Scientist: The target is a non-specific lipid-transfer protein from rosids: MGRSGKAKVGLMMLLLTVSMLLPRHRVGAAITCEQVTYLLIPCISYGVFGGTVAPSCCTGIKTLDAAAKTTEDRRKKCNCIKEGAAKIPGLNYDRVNEIPAKCGTTCPYKVTPDVDCSKVN

The starting nanobody, numbered sequentially along its chain, is: QVQLVESGGGLVQPGGSLRLSCAASGRTSAISNIIIMAWFRQAPGQGLEAVATINVVDGDAYYADSVKGRFTISRDNSKNTLYLQMNSLRAEDTAVYYCAALVGLGRLETYWGQGTLVTVSS

Structure prediction before any mutation:
């Protein structure tokens, strides 16, 4: 009865997740490009056409910002956005960069085709 | 992999109507993971212009200002077929129209059709 894709972490997960004596590390990737894509899909229409930023776009951004807890997470987020944006035809980067302010948040870098995500802290 | 085939282009007089279709086919897993479908167009001597998108998950549709009120994007939920109803056509709508699909299976991929020509001639 194997299920591919999921690690079984029975006793080891119990020891790591409830014990305050062990370092707490996230199981699996903290941020994946699949997650970034899923959360930011609602933002694509504004990036392509302008108009009104969908409320679900703002929710996705805030959810992703909350999930990106470490410098590594924030750099991964940056790289996922950079890579994903490059695959969206008709995307206007100036509009993309307006979105954080329209959602009441900030982004410390501009999304561009050549943004250097290694400099994100 | 996804294959997209457009149809329905042709010659039409200003003020007329056309309906474009785009049939999506390919691996079932890729088809099931189409997240956005879109129409783009390219007029002679011009760059590629986004015309309309539809979010497959929630059905929300978005349009370029130049076509709002005249064009309607829609998708048949059962046939994996994208439509563009084009009404009140104008000479500036003359272009090759391309269907595109954004697929999120593992990583994001964009697939394009080969295009269908629409000519609006007065």
């Amino acid at each position: 009865m194997g299920r591919s894709g999921k690690a079984k972490v029975g006793l080891m997960m119990l020891l790591l997740t409830v014990s305050m004596l062990l370092p707490r590390h996230r199981v699996g990737a903290a941020i994946t490009c699949e997650q970034v894509t899923y959360l930011l899909i609602p933002c694509i229409s504004y990036g392509v056409f302008g108009g009104t930023v969908a409320p679900s776009c703002c929710t996705g951004i805030k959810t992703l910002d909350a999930a990106a807890k470490t410098t590594e997470d924030r750099r991964k987020k940056c790289n996922c956005i950079k890579e994903g944006a490059a695959k969206i035809p008709g995307l206007n980067y100036d509009r993309v960069n307006e979105i954080p302010a329209k959602c009441g948040t900030t982004c410390p870098y501009k999304v561009t085709p050549d943004v250097d995500c290694s400099k994100v802290n | 992999q996804v294959q997209l085939v457009e149809s329905g282009g042709g010659l039409v007089q200003p003020g007329g109507s056309l309906r474009l279709s785009c049939a999506a086919s390919g691996r079932t897993s890729a088809i099931s993971n189409i997240i956005i479908m879109a129409w783009f167009r390219q007029a002679p001597g011009q760059g590629l212009e986004a015309v309309a998108t539809i979010n497959v998950v929630d059905g929300d549709a978005y349009y370029a200002d130049s076509v709002k009120g005249r064009f309607t994007i829609s998708r048949d939920n059962s046939k994996n077929t994208l439509y563009l109803q084009m009404n009140s056509l104008r000479a500036e709508d003359t272009a090759v129209y391309y269907c595109a699909a954004l697929v999120g299976l593992g990583r994001l991929e964009t697939y394009w059709g080969q295009g269908t020509l629409v000519t609006v001639s007065s």

Colleague: All structures and binding effects here are inferred by computation, not measured.

Scientist: The first step is Y62M in the binder's CDR2, where tyrosine rests against target S45 and F49. Would that be a setback?

Colleague: Yes, predicted binding worsens. Methionine reaches the same residues, but binder I36 loses target I41. A flat ring may suit this surface better than a flexible chain. The start remains the reference, the best design so far and the basis for each new variant.

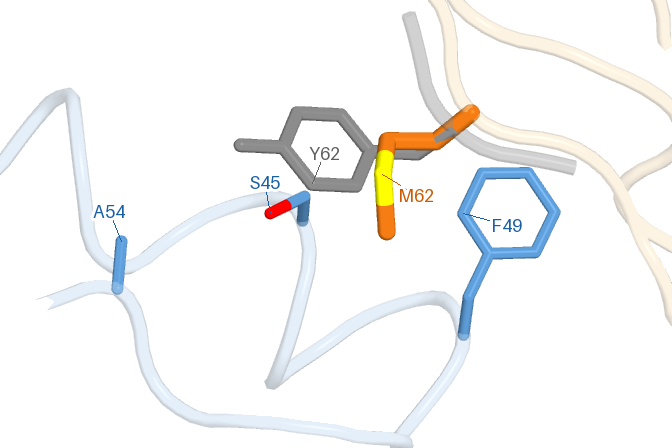
Y62M near target S45, F49 and A54, with the old side chain gray, the new one orange and target residues blue. In every panel, a dashed line is a polar contact in that particular model; the text counts only contacts that most of the models share.

Scientist: Binder T53, also in CDR2, touches target F49. Is T53Y likely to hurt the interaction?

Colleague: No, it is predicted to help. Tyrosine spans target I44, V48 and F49 and hydrogen-bonds to the backbone of P89. Covering this hydrophobic patch plausibly outweighs the loss of binder L108's backbone hydrogen bond to target K87. T53Y joins the reference.

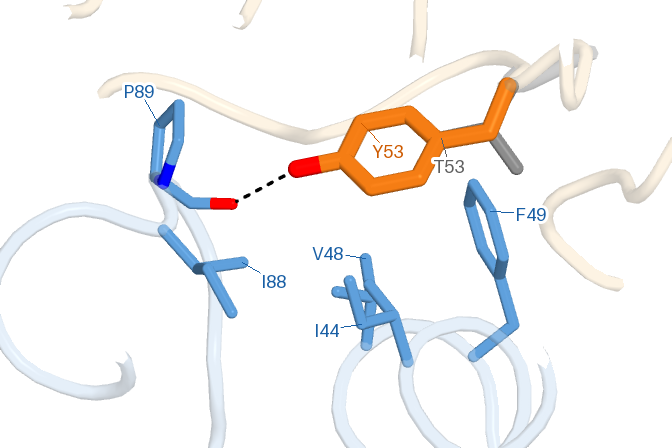
T53Y with target I44, V48, F49, I88 and P89.

Scientist: In CDR3, binder L108 lies against target T37, G84 and K87. Is L108K predicted to improve on the reference?

Colleague: No, it is a large setback. Lysine hydrogen-bonds to target T37 and keeps G84, but loses K87. Its positive charge is probably unwelcome beside that target lysine.

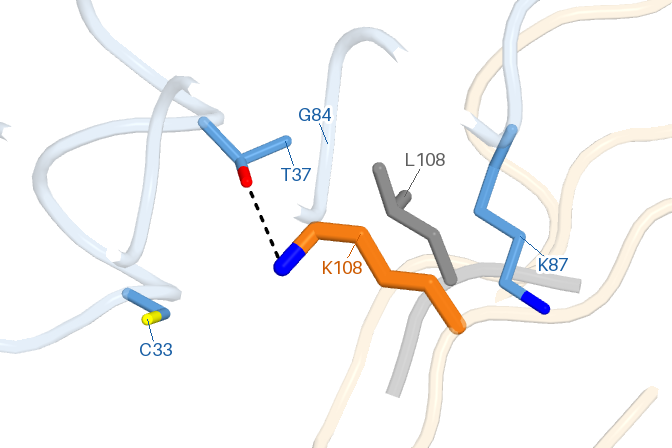
L108K with target C33, T37, G84 and K87.

Scientist: Binder I35 in CDR1 touches target I41, Y53 covers the hydrophobic patch, and binder E109 grazes target K87. How does I35D/Y53T/E109D change affinity?

Colleague: It is expected to fall sharply. The binder shifts, and its D109 forms a salt bridge with target K87, but T53 reaches only target F49 and D35 puts a charge against target I41. The poorer hydrophobic fit may be responsible, though no single mutation can be blamed.

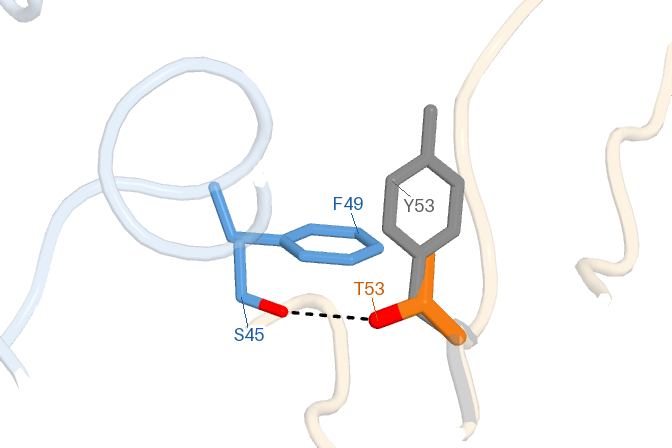
Y53T near target S45 and F49, with the old binder laid onto the new pose.

Scientist: Binder Y53 both covers the patch and bonds to the backbone of target P89. Is Y53F stronger or weaker than the reference?

Colleague: Weaker, by prediction. Phenylalanine still meets target I44, V48 and F49, but lacks the hydroxyl for that hydrogen bond. This suggests that tyrosine's polar tip contributes something beyond the ring.

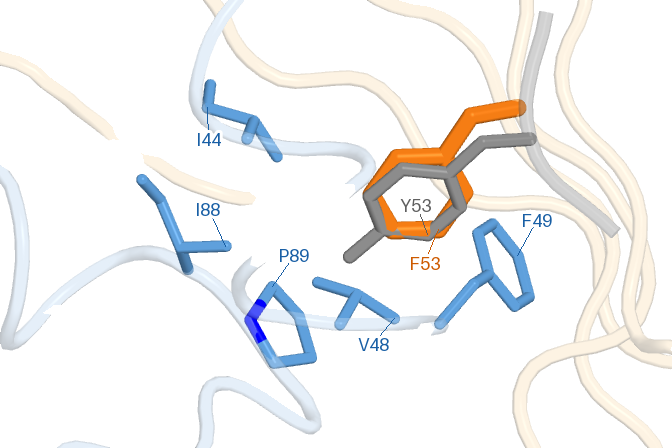
Y53F with target I44, V48, F49 and P89.

Scientist: L108V shortens the binder leucine that meets target T37, G84 and K87. Would that set the binder back?

Colleague: Yes, modelled binding worsens. Valine keeps target T37 and K87 and gains a backbone hydrogen bond to the latter, but misses G84. Reach seems to matter as well as hydrophobicity.

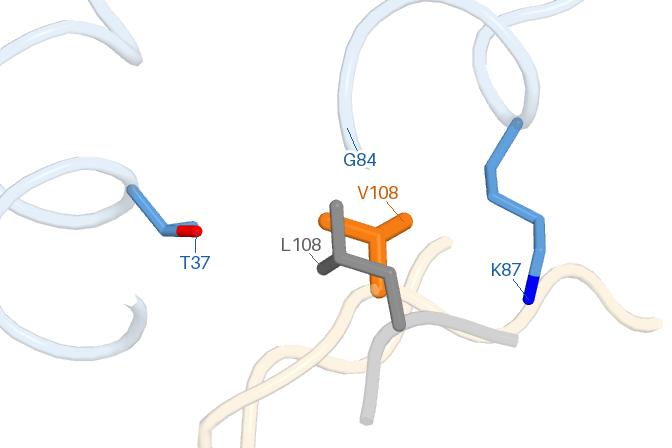
L108V with target T37, G84 and K87.

Scientist: Y53K/Y62A/L108I replaces both binder tyrosines around target F49, plus the leucine beside target G84. Is it likely to hurt?

Colleague: Yes, the predicted loss is large. Binder K53 touches target S45 and F49 without the P89 bond, A62 retains only target F49, and I108 misses target G84. Thinner packing in both regions probably adds up.

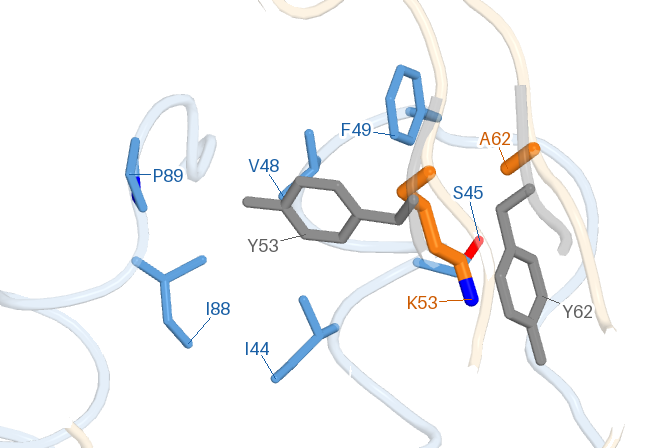
Y53K/Y62A with target I44, S45, V48, F49 and P89.

Scientist: Binder N33 brushes target Y38, Y62 meets target S45 and F49, and L108 sits by target G84. Is N33S/Y62G/L108F predicted to be an improvement?

Colleague: No, it ranks far lower. Binder S33 has no lasting contact and G62 hardly reaches the target, while F108 keeps leucine's partners. Losing the ring at 62 is a plausible cause, though these mutations aren't separated.

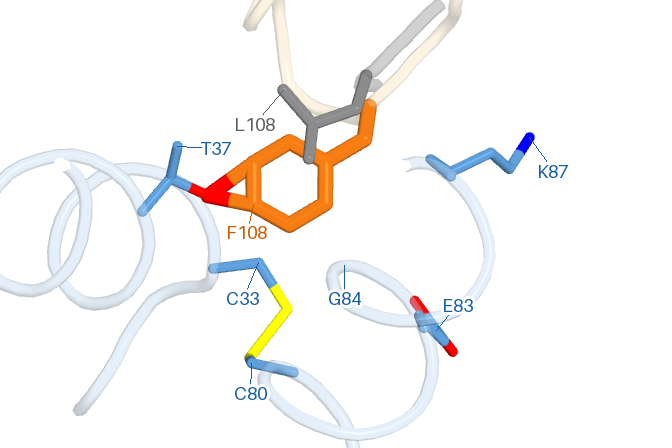
L108F with target C33, T37, C80, E83, G84 and K87.

Scientist: Binder I36 in CDR1 leans on target I44. What does I36K do to affinity?

Colleague: Computed affinity drops steeply. Lysine still touches target I44, so the contacts alone don't explain it. A likely cost is drawing a charged group away from water toward a hydrophobic neighbour.

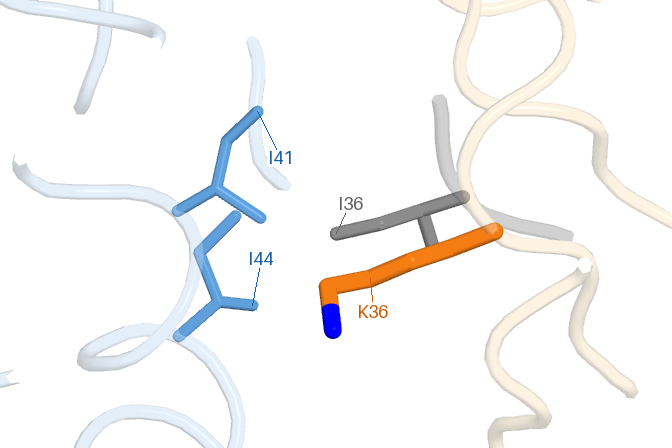
I36K with target I41 and I44.

Scientist: I35M/Y53F/L108N changes the binder residues facing target I41, the F49 patch and G84, respectively. Is it stronger or weaker than the reference?

Colleague: It is predicted to be weaker. Binder M35 moves to target E34, T37 and Y38, and F53 lacks the bond to target P89. Binder N108 hydrogen-bonds to target T37, K87 and the C33 backbone, but these polar links apparently don't repay the losses.

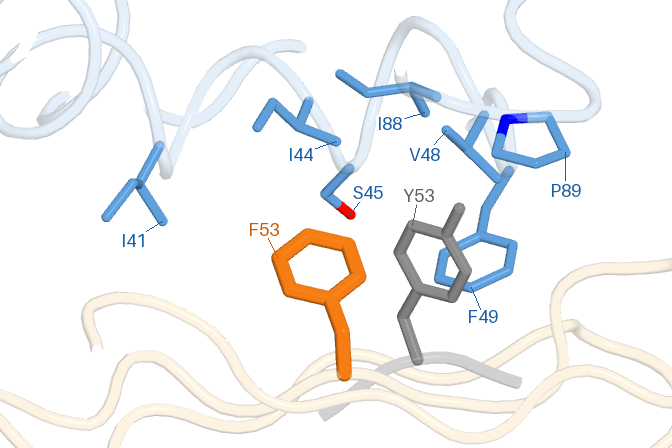
Y53F with target I44, S45, V48, F49 and P89.

Scientist: Would Y53V/L108M/E109W be a move backward? It replaces the binder's ring on the hydrophobic patch, its leucine by target G84 and its glutamate skimming target K87.

Colleague: Yes, predicted binding is much worse. Binder V53 reaches only target F49, M108 lies on target T37, G84 and I88, and W109 finds no steady partner. Uncovering the patch may contribute, with the added bulk offering little in return.

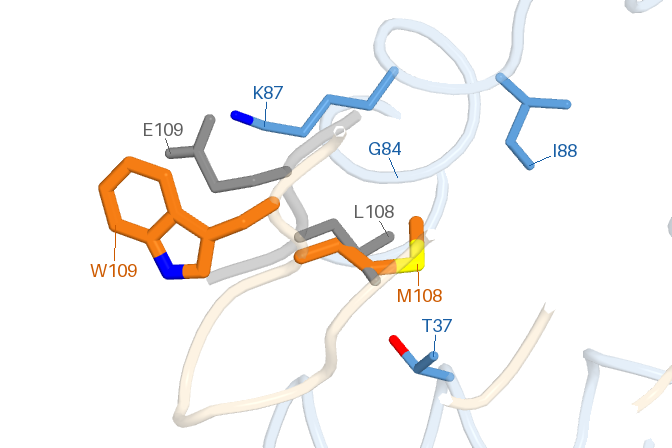
L108M/E109W with target T37, G84, K87 and I88.

Scientist: Binder L102 grazes target K87 and I88. Binder L108 also meets that lysine, as does E109, faintly. Is L102G/L108G/E109G likely to harm the interaction?

Colleague: Yes, severely, according to the prediction. The pose shifts, and among the new glycines only G108 even brushes target K87. Glycines remove packing surface and probably make CDR3 too flexible.

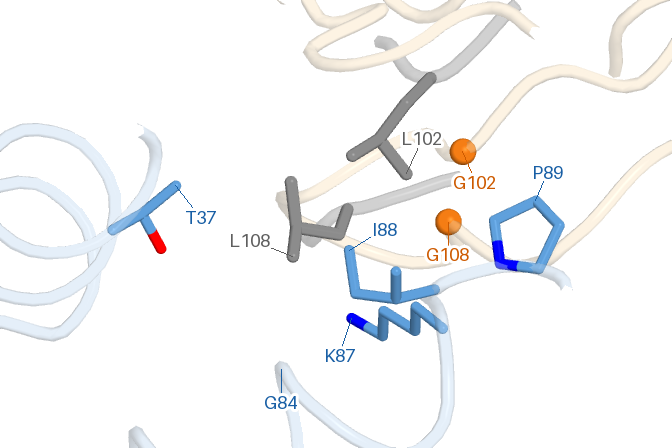
L102G/L108G with target T37, G84, K87, I88 and P89.

Scientist: Binder I36 touches target I44, and Y62 touches target S45 and F49. Binder T110 rests on target P89 and hydrogen-bonds to the K87 backbone. Is I36P/Y62F/T110L predicted to beat the reference?

Colleague: No, it falls far behind. In a shifted pose, binder F62 keeps tyrosine's partners, but P36 loses steady contact and L110 cannot make threonine's hydrogen bond. Either loss could matter, and proline may also distort CDR1.

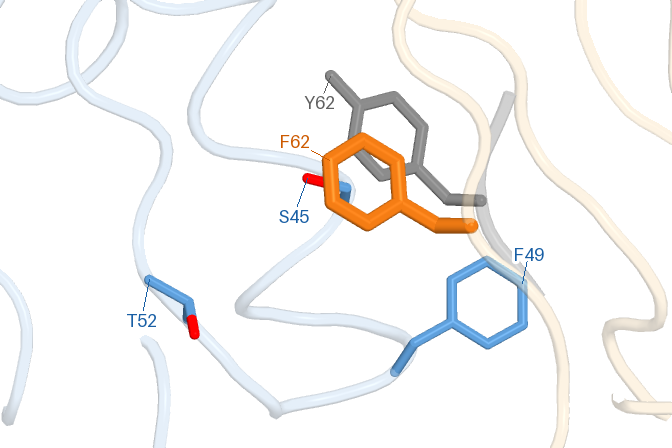
Y62F with target S45, F49 and T52.

Scientist: Back to binder L108, against target T37, G84 and K87. How does L108T affect affinity?

Colleague: It lowers predicted affinity greatly. Threonine retains only target K87. It resembles valine in size yet costs more, suggesting that polarity compounds the problem of a short side chain.

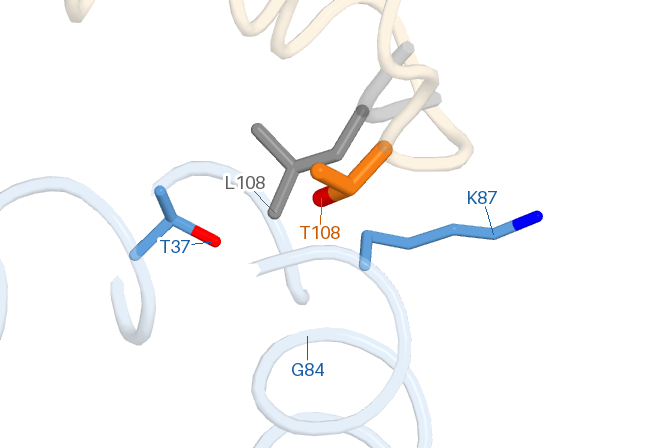
L108T with target T37, G84 and K87.

Scientist: Binder S32 has no stable contact, I35 meets target I41, and Y53 covers the patch. Is S32R/I35Q/Y53T a stronger or weaker binder?

Colleague: Weaker, as modelled. Binder R32 finds no partner, Q35 stays on target I41, and T53 keeps only target F49. Reduced hydrophobic coverage and the lost bond to target P89 could account for it.

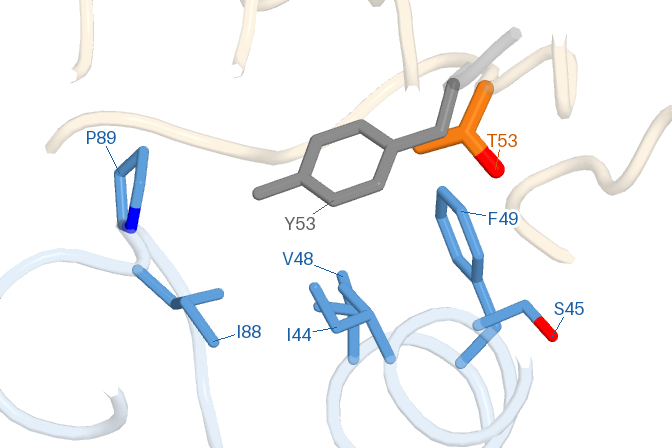
Y53T with target I44, S45, V48, F49 and P89.

Scientist: Binder L102 only skims target K87 and I88. Would L102E be a setback?

Colleague: Yes, computed binding worsens greatly. Glutamate grazes target K87, I88 and P89 without forming a salt bridge. Meanwhile binder L108 loses target T37, and binder T110 loses target P89. The leucine may support the loop's shape despite hardly touching the target.

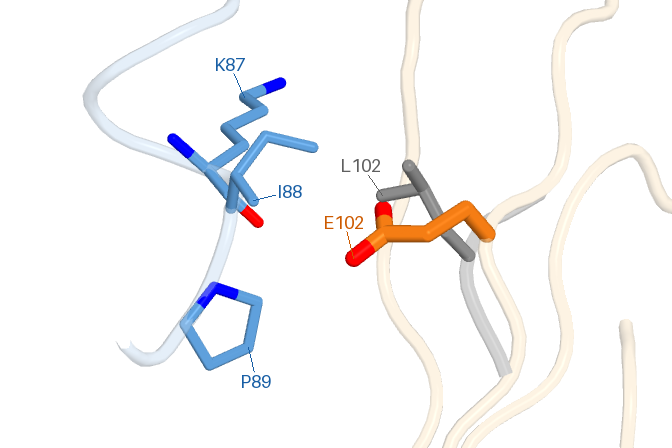
L102E with target K87, I88 and P89.

Scientist: Binder G104 in CDR3 makes no lasting target contact. Is G104N likely to hurt?

Colleague: No, it is expected to help. Asparagine settles against target E34 and T37 and hydrogen-bonds to the E34 backbone. The binder's backbone also gains bonds, from G106 to target E34 and from L108 to target K87. A side chain here seems to engage unused helix surface. The reference now carries T53Y/G104N.

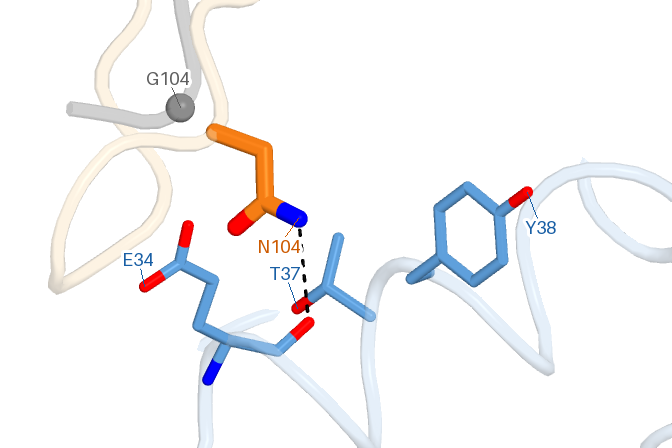
G104N with target E34, T37 and Y38.

Scientist: Binder Y53 covers the patch, V57 has no steady partner, and N104 meets target E34 and T37. Is Y53T/V57R/N104W predicted to improve on this reference?

Colleague: Yes, and it becomes the reference. Binder W104 spreads over target C33, E34, T37 and Y38, and binder I35 gains target Y38 too. R57 only brushes that tyrosine, while T53 retreats to target F49. Tryptophan's broad face plausibly outweighs the loss at 53, but its contribution isn't isolated.

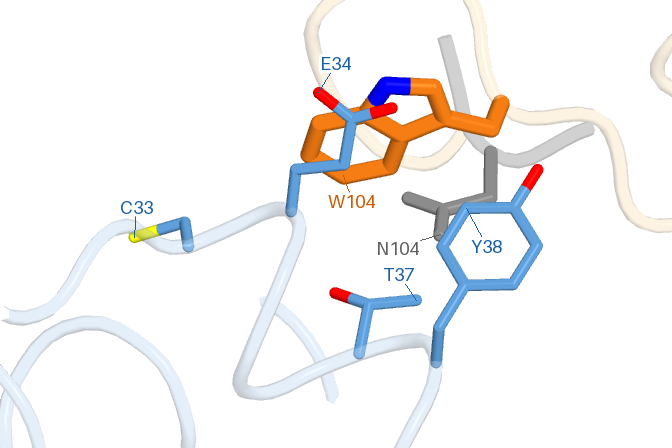
N104W with target C33, E34, T37 and Y38.

Scientist: Which design is best overall?

Colleague: That one, which differs from the start by V57R/G104W. It is predicted to bind far better than the start, with a confidently modelled interface. Its sequence is: QVQLVESGGGLVQPGGSLRLSCAASGRTSAISNIIIMAWFRQAPGQGLEAVATINVRDGDAYYADSVKGRFTISRDNSKNTLYLQMNSLRAEDTAVYYCAALVWLGRLETYWGQGTLVTVSS

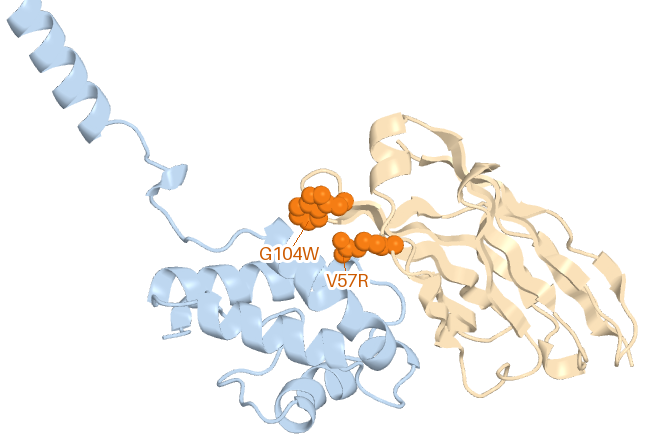
The final complex, with the target pale blue, the binder pale orange and the side chains that differ from the start as orange spheres.

Scientist: So what does this target want from a binder?

Colleague: The predictions favor broad hydrophobic coverage of its helices. Binder I35 and I36 cover target Y38, I41 and I44, while binder A50, T53, Y62 and A64 surround target F49. Tyrosine is preferred at 62. As a single change it also beats threonine and phenylalanine at 53, though the best design does without it.

In CDR3, they favor a side chain at 104 that reaches target E34 and T37, tryptophan in the best design, with leucines at 102 and 108. Binder F40, T110 and W112 gather around target P89. T110 also bonds to the backbone of target K87, whose side chain forms a salt bridge with binder E109.

They argue against lysine at binder 36 or 108, glutamate at 102, shorter side chains at 108, and stripping CDR3 down with glycines. An added hydrogen bond or salt bridge is not expected to make up reliably for lost hydrophobic packing.